# Redesigning a minibinder for a bacterial peptidyl-prolyl isomerase

The target is a bacterial peptidyl-prolyl cis-trans isomerase.

Target sequence: MNIKLIAFLGASAAALAHAQAPAPSKPADTKAATASATPSKEASKVITTASGLKMEDTKVGTGAEAKAGQLATVHYTGWLWVDGKRGNKFDSSKDRGEPFGFPLGGGRVIKGWDEGVQGMKIGGTRILTIPPELGYGARGAGGVIPPNATLQFEVELLGVK

Starting binder sequence: SEELERFLNRQFEETMELFPEKYRKYAERLKRLIRRLLREGKSAGEIRRRAEEALKKMPLSPERKYLLAYAMEMTLAFRAELQ

All structures and binding changes here are computed predictions, not laboratory measurements.

## Gly45Tyr and Arg64Asp

In the starting binder, Gly45 in helix 3 has no lasting target contact, while Arg64 in helix 4 rests against target Phe100, near the similarly charged Arg96. What happens to binding with Gly45Tyr and Arg64Asp?

Result: It likely drops sharply, so the start remains the running best.

The mutant cannot be placed reliably on the target. Aspartate may cover Phe100 poorly, or tyrosine may crowd the binder's fold.

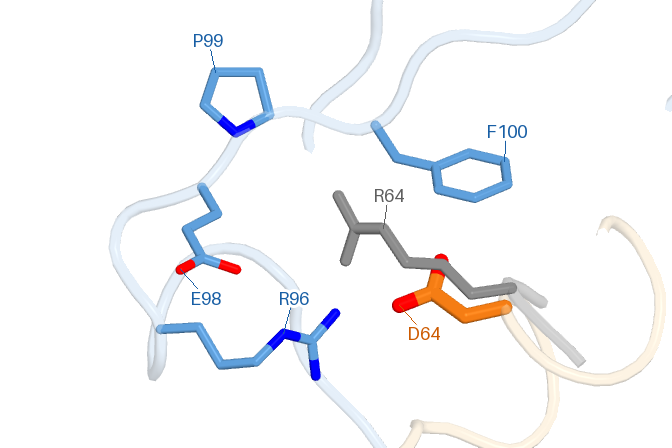
Arg64Asp overlaid on the earlier pose, with the old side chain gray, the new one orange, and target Arg96, Glu98 and Phe100 blue. Here and below, any dashes link polar atoms that lie close in one sampled model; the text follows the consensus of the predictions, so the two can differ.

## Glu14Ile and Met74Thr

Binder Glu14 in helix 1 forms a salt bridge with target Arg108; Met74 in helix 4 has no regular partner. Do Glu14Ile and Met74Thr affect binding?

Result: They seem to: predicted binding weakens, and both are dropped.

Ile14 only grazes Arg108, and Thr74 finds no partner. Losing the salt bridge might contribute, but neither replacement is tested alone.

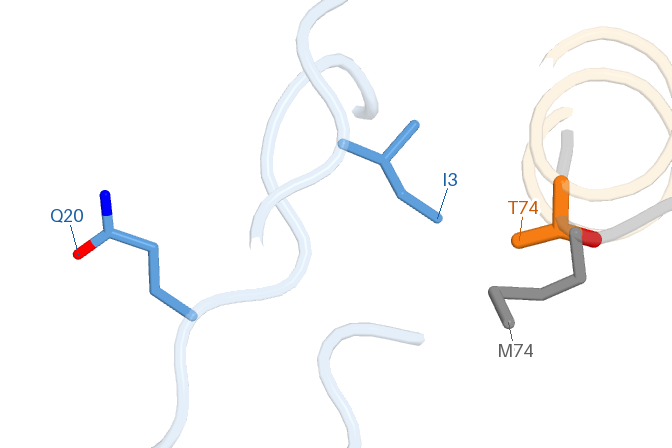
Met74Thr with target Ile3 and Gln20.

## Lys65Ser

Binder Lys65 sits in helix 4 without consistently touching the target. Is binding preserved in the Lys65Ser mutant?

Result: No, it is predicted to fall steeply. Lys65 stays.

No dependable bound arrangement emerges, and contacts do not explain the loss. Serine favors helices less than lysine does, so it may unsettle this one.

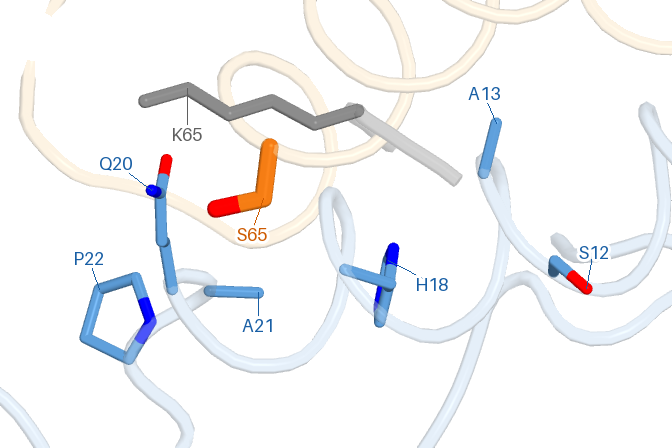
Lys65Ser with target Ser12, His18 and Gln20.

## Glu52Met

Binder Glu52 in helix 3 also lacks a stable target contact. If we introduce Glu52Met, should we expect improvement?

Result: No, expect no meaningful change. The running best stands.

Met52 brushes target His18 and Ala19, and the binder shifts. Its Lys56 meets target Gly142, while its Pro62 gains a backbone hydrogen bond with target Tyr136 and touches Ile145. Extra contacts do not necessarily make a better design.

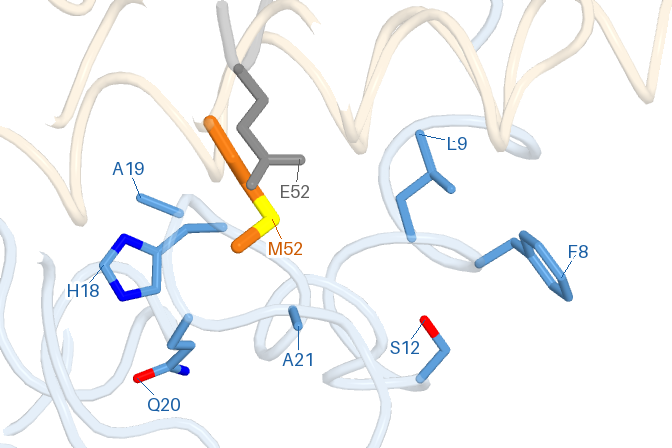
Glu52Met with target Phe8, His18 and Ala19.

## Leu67Phe and Glu73Asn

In the binder's helix 4, Leu67 lies against target Phe100 and Arg108, while Glu73 has no consistent partner. What happens to binding with Leu67Phe and Glu73Asn?

Result: It likely goes far down, and neither is kept.

The mutant's placement is uncertain. A rigid ring may not fit where leucine does, though asparagine could also weaken the helix.

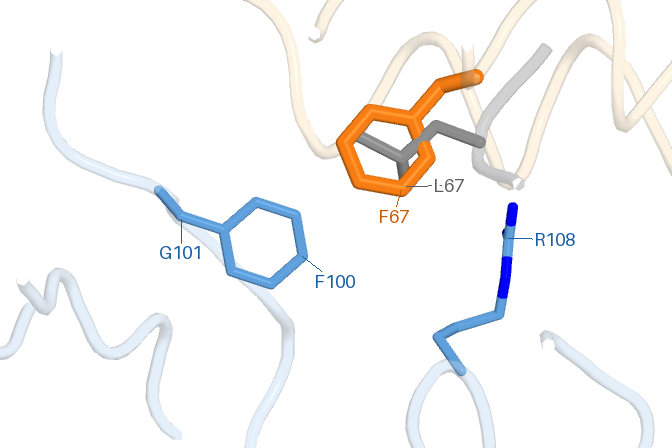
Leu67Phe with target Phe100, Gly101 and Arg108.

## Leu18Ile and Arg48Leu

Binder Leu18 in helix 1 sits against target Pro103, and Arg48 in helix 3 skims target Leu9. Do Leu18Ile and Arg48Leu affect binding?

Result: Apparently so: modelled binding weakens greatly, and the pair is discarded.

The complex is too uncertain to read contacts from. Isoleucine's branching near the backbone may suit Pro103 poorly, or removing arginine's charge may disturb helix 3.

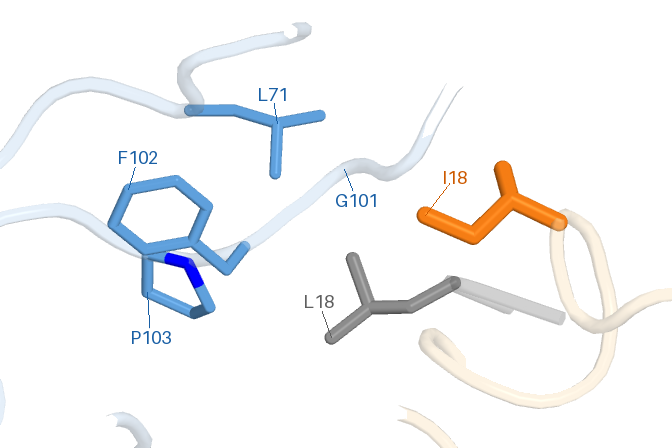
Leu18Ile overlaid on the earlier pose, with target Leu71, Gly101 and Pro103.

## Pro20Lys

Pro20, in a binder loop, lightly touches target Glu98. Is binding preserved with Pro20Lys?

Result: No, a large reduction is predicted. Pro20 stays.

Although lysine could in principle pair with Glu98, no convincing binding position emerges. Proline's rigidity may be needed to shape the turn between the first two helices.

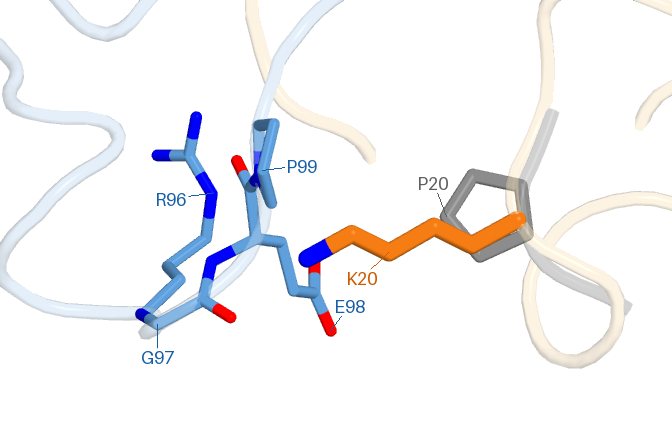
Pro20Lys overlaid on the earlier pose, with target Arg96, Glu98 and Pro99.

## Met74Lys and Glu81Ala

Neither Met74 nor Glu81, both in the binder's helix 4, stays in contact with the target. Should we expect Met74Lys and Glu81Ala to improve the binder?

Result: Yes, improvement is expected. This mutant becomes the running best.

Neither new residue engages the target, so contacts leave the gain unexplained. The pair makes the binder more positive, which might alter longer-range electrostatics.

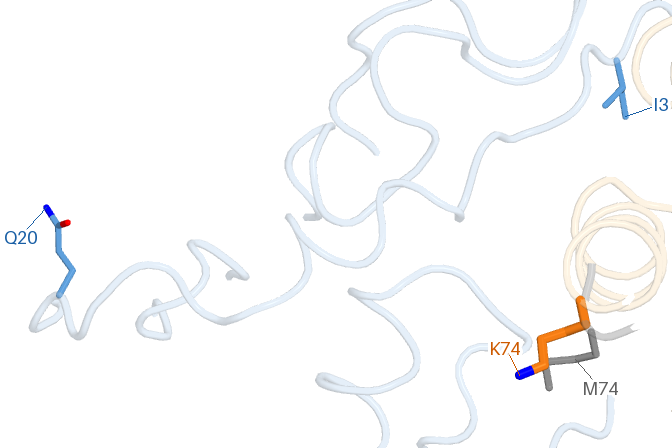
Met74Lys with target Ile3 and Gln20.

## Leu55Trp and Tyr70Trp

In the running best, Leu55 in helix 3 has no firm target contact, while Tyr70 in helix 4 leans on target Phe8, Gly107 and Arg108. What happens to binding with Leu55Trp and Tyr70Trp?

Result: It likely goes down, so neither carries forward.

The binder moves. Trp70 hydrogen-bonds to the Gly107 backbone and still meets Arg108 but loses Phe8, while Trp55 gains no partner. The bulk of either tryptophan may force a poorer fit.

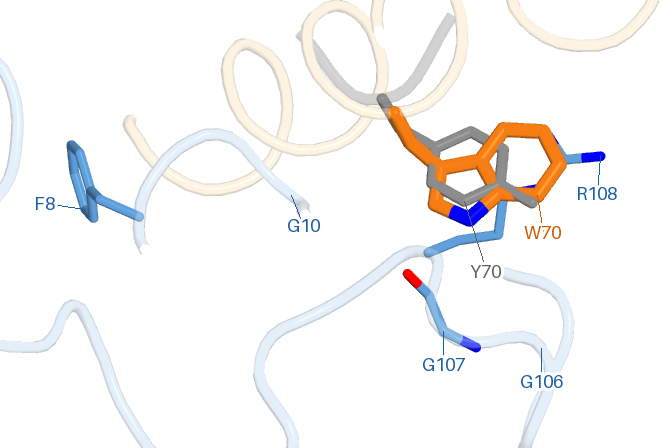
Tyr70Trp with target Phe8, Gly107 and Arg108.

## Arg64Tyr and Ala77Glu

Binder Arg64 now forms a salt bridge with target Glu98, still touching Phe100 and lying near the positive Arg96. Ala77, further along helix 4, has no regular contact. Do Arg64Tyr and Ala77Glu affect binding?

Result: They seem to: predicted binding improves, and both join the running best.

Tyr64 keeps the Phe100 contact, and Glu77 has no target partner. A neutral ring may cover Phe100 without repelling Arg96, whereas the earlier aspartate offered little packing surface. Glu77 could also contribute. The gain comes despite losing both the Arg64 salt bridge and the one from binder Glu14 to target Arg108.

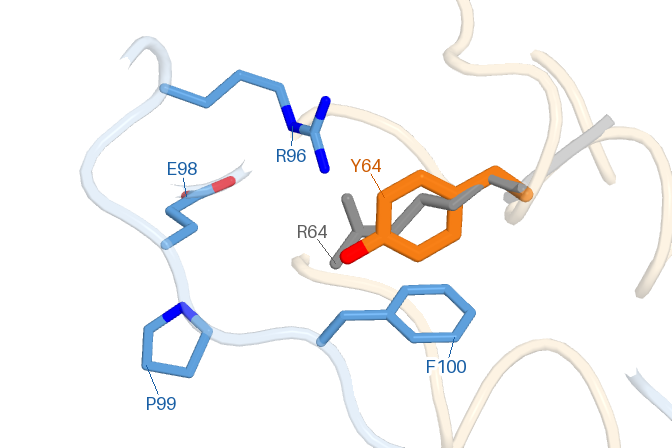
Arg64Tyr with target Arg96, Glu98 and Phe100.

## Ser61Lys and Glu73Tyr

Binder Ser61, in the loop before helix 4, grazes target Tyr76, Asp91 and Arg96. Binder Glu73 just reaches target Leu5. Is binding preserved with Ser61Lys and Glu73Tyr?

Result: No, computed binding is greatly reduced. The running best is unchanged.

There is no trustworthy complex to inspect. Serine often caps the start of a helix, a role lysine fills poorly, but the larger Tyr73 could equally be responsible.

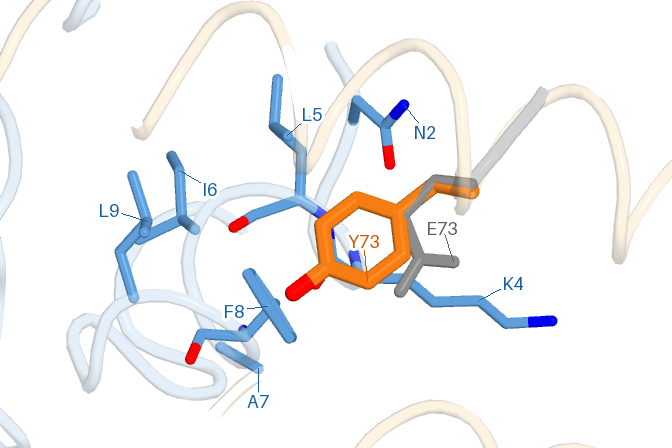
Glu73Tyr overlaid on the earlier pose, with target Leu5, Ile6 and Phe8.

## Glu63Asn

Binder Glu63, early in helix 4, hydrogen-bonds to target Tyr76 and nestles against Tyr76, Phe100 and Trp113, close to the negative Asp91. If we introduce Glu63Asn, should we expect improvement?

Result: Yes, expect better binding. Asn63 enters the running best.

It keeps the Tyr76 hydrogen bond and the Phe100 contact. The neutral amide probably relieves repulsion from Asp91, outweighing the packing lost against Tyr76 and Trp113.

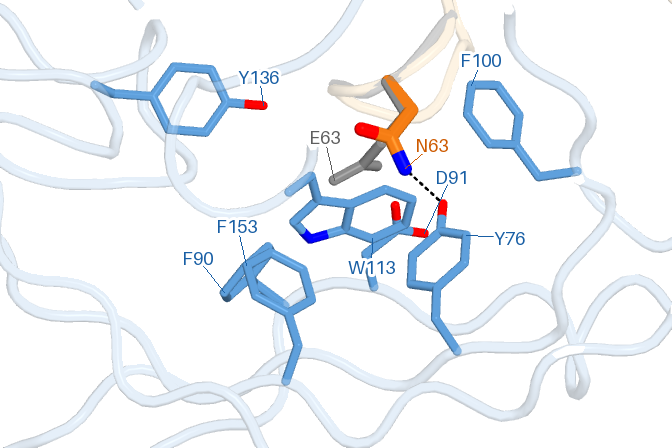
Glu63Asn with target Tyr76, Asp91, Phe100 and Trp113.

## Tyr66Trp and Glu73Gln

On the binder's helix 4, Tyr66 fits against target Ile6, Arg108, Val109, Ile110 and Tyr136, and Glu73 now rests on Ile6 too. What happens to binding with Tyr66Trp and Glu73Gln?

Result: It likely declines, and both are set aside.

The binder repositions. Trp66 hydrogen-bonds to the backbone of target Gly107 and Val109 and keeps most of tyrosine's contacts, while Gln73 only brushes target Leu5. Both lose Ile6, which may cost more than the hydrogen bonds return.

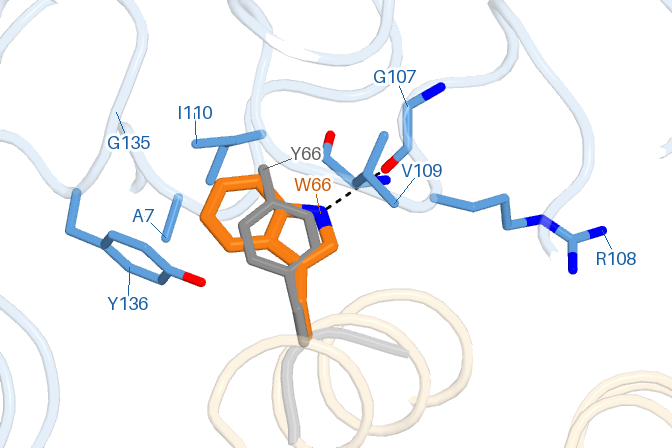
Tyr66Trp with target Gly107, Arg108, Val109, Ile110 and Tyr136.

## Pro62Tyr

Binder Pro62, at the start of helix 4, sits against target Asp91. Does Pro62Tyr affect binding?

Result: It appears to: modelled binding weakens, so Pro62 stays.

Tyr62 keeps Asp91 and adds target Phe90, Ala141 and Ile145, but the binder sits differently. The ring may displace the helix, or proline may give it a better start.

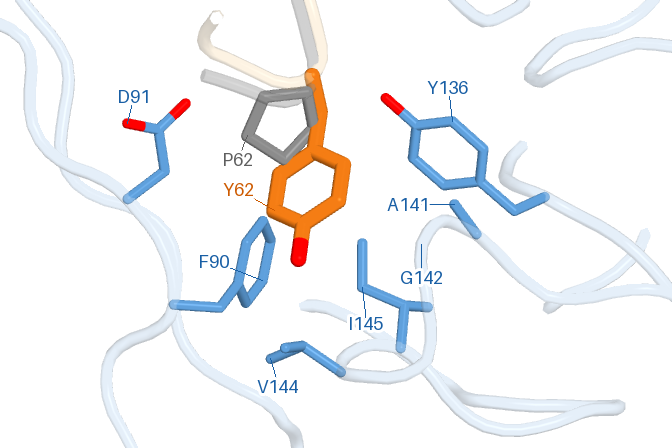
Pro62Tyr with target Phe90, Asp91, Ala141 and Ile145.

## Leu18Asn and Leu55Ile

Binder Leu18 still lies on target Pro103, and Leu55 in helix 3 now skims target Ile3. Is binding preserved with Leu18Asn and Leu55Ile?

Result: No, it is predicted to fall. Neither is adopted.

As the binder shifts, Asn18 meets target Gly101, Ile55 loses its contact, and binder Glu14 regains its salt bridge to target Arg108. Losing nonpolar packing on Pro103 is a plausible cause, though Ile55 may share the responsibility.

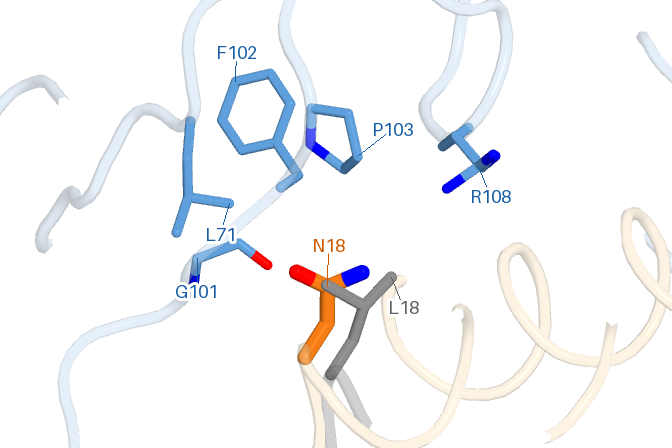
Leu18Asn with target Gly101, Pro103 and Arg108.

## The final design

The overall best carries Glu63Asn, Arg64Tyr, Met74Lys, Ala77Glu and Glu81Ala. It is predicted to bind far better than the start, with a confidently modelled interface.

Final binder sequence: SEELERFLNRQFEETMELFPEKYRKYAERLKRLIRRLLREGKSAGEIRRRAEEALKKMPLSPNYKYLLAYAMEKTLEFRAALQ

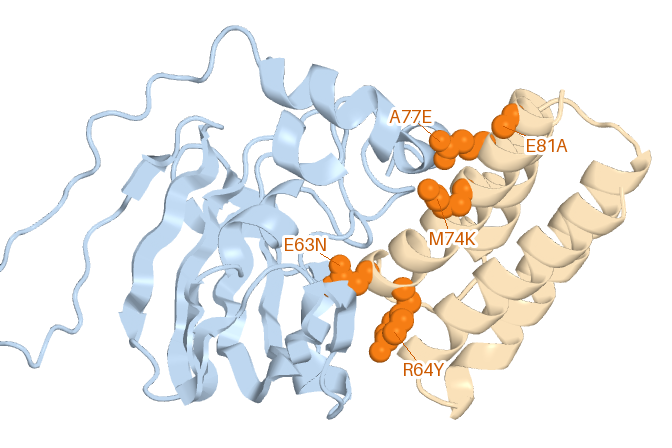
The final complex, with the target pale blue, the binder pale orange and the replaced side chains as orange spheres.

## What this target wants from a binder

The predictions favor an interface carried by the binder's helix 4. The clearest preference is at position 63, for a neutral side chain that hydrogen-bonds to target Tyr76 without repelling Asp91. An aromatic residue at 64 and leucine at 67 cover target Phe100. Binder Tyr66 spans target Ile6, Arg108 to Ile110 and Tyr136, while Tyr70 lies on target Gly107 and Arg108. Binder Pro62, Ala69 and Glu73 add contacts with target Asp91, Ile3 and Ile6, respectively.

Outside that helix, the favored binder keeps nonpolar Leu18 on target Pro103 and meets target Glu98 with a salt bridge from Lys22 and a hydrogen bond from Tyr23. Lys74, Glu77 and Ala81 accompany predicted gains, but their individual roles are unresolved.

The predictions argue against Pro20Lys, Pro62Tyr and Lys65Ser, each of which may disturb the binder's shape. More tentatively, since these replacements come in pairs, they disfavor larger rings at 66, 67 and 70, aspartate at 64, and the changes tried at 18, 61 and 73. An added hydrogen bond or salt bridge is not enough by itself; the favored designs keep the central packing while removing nearby like charges.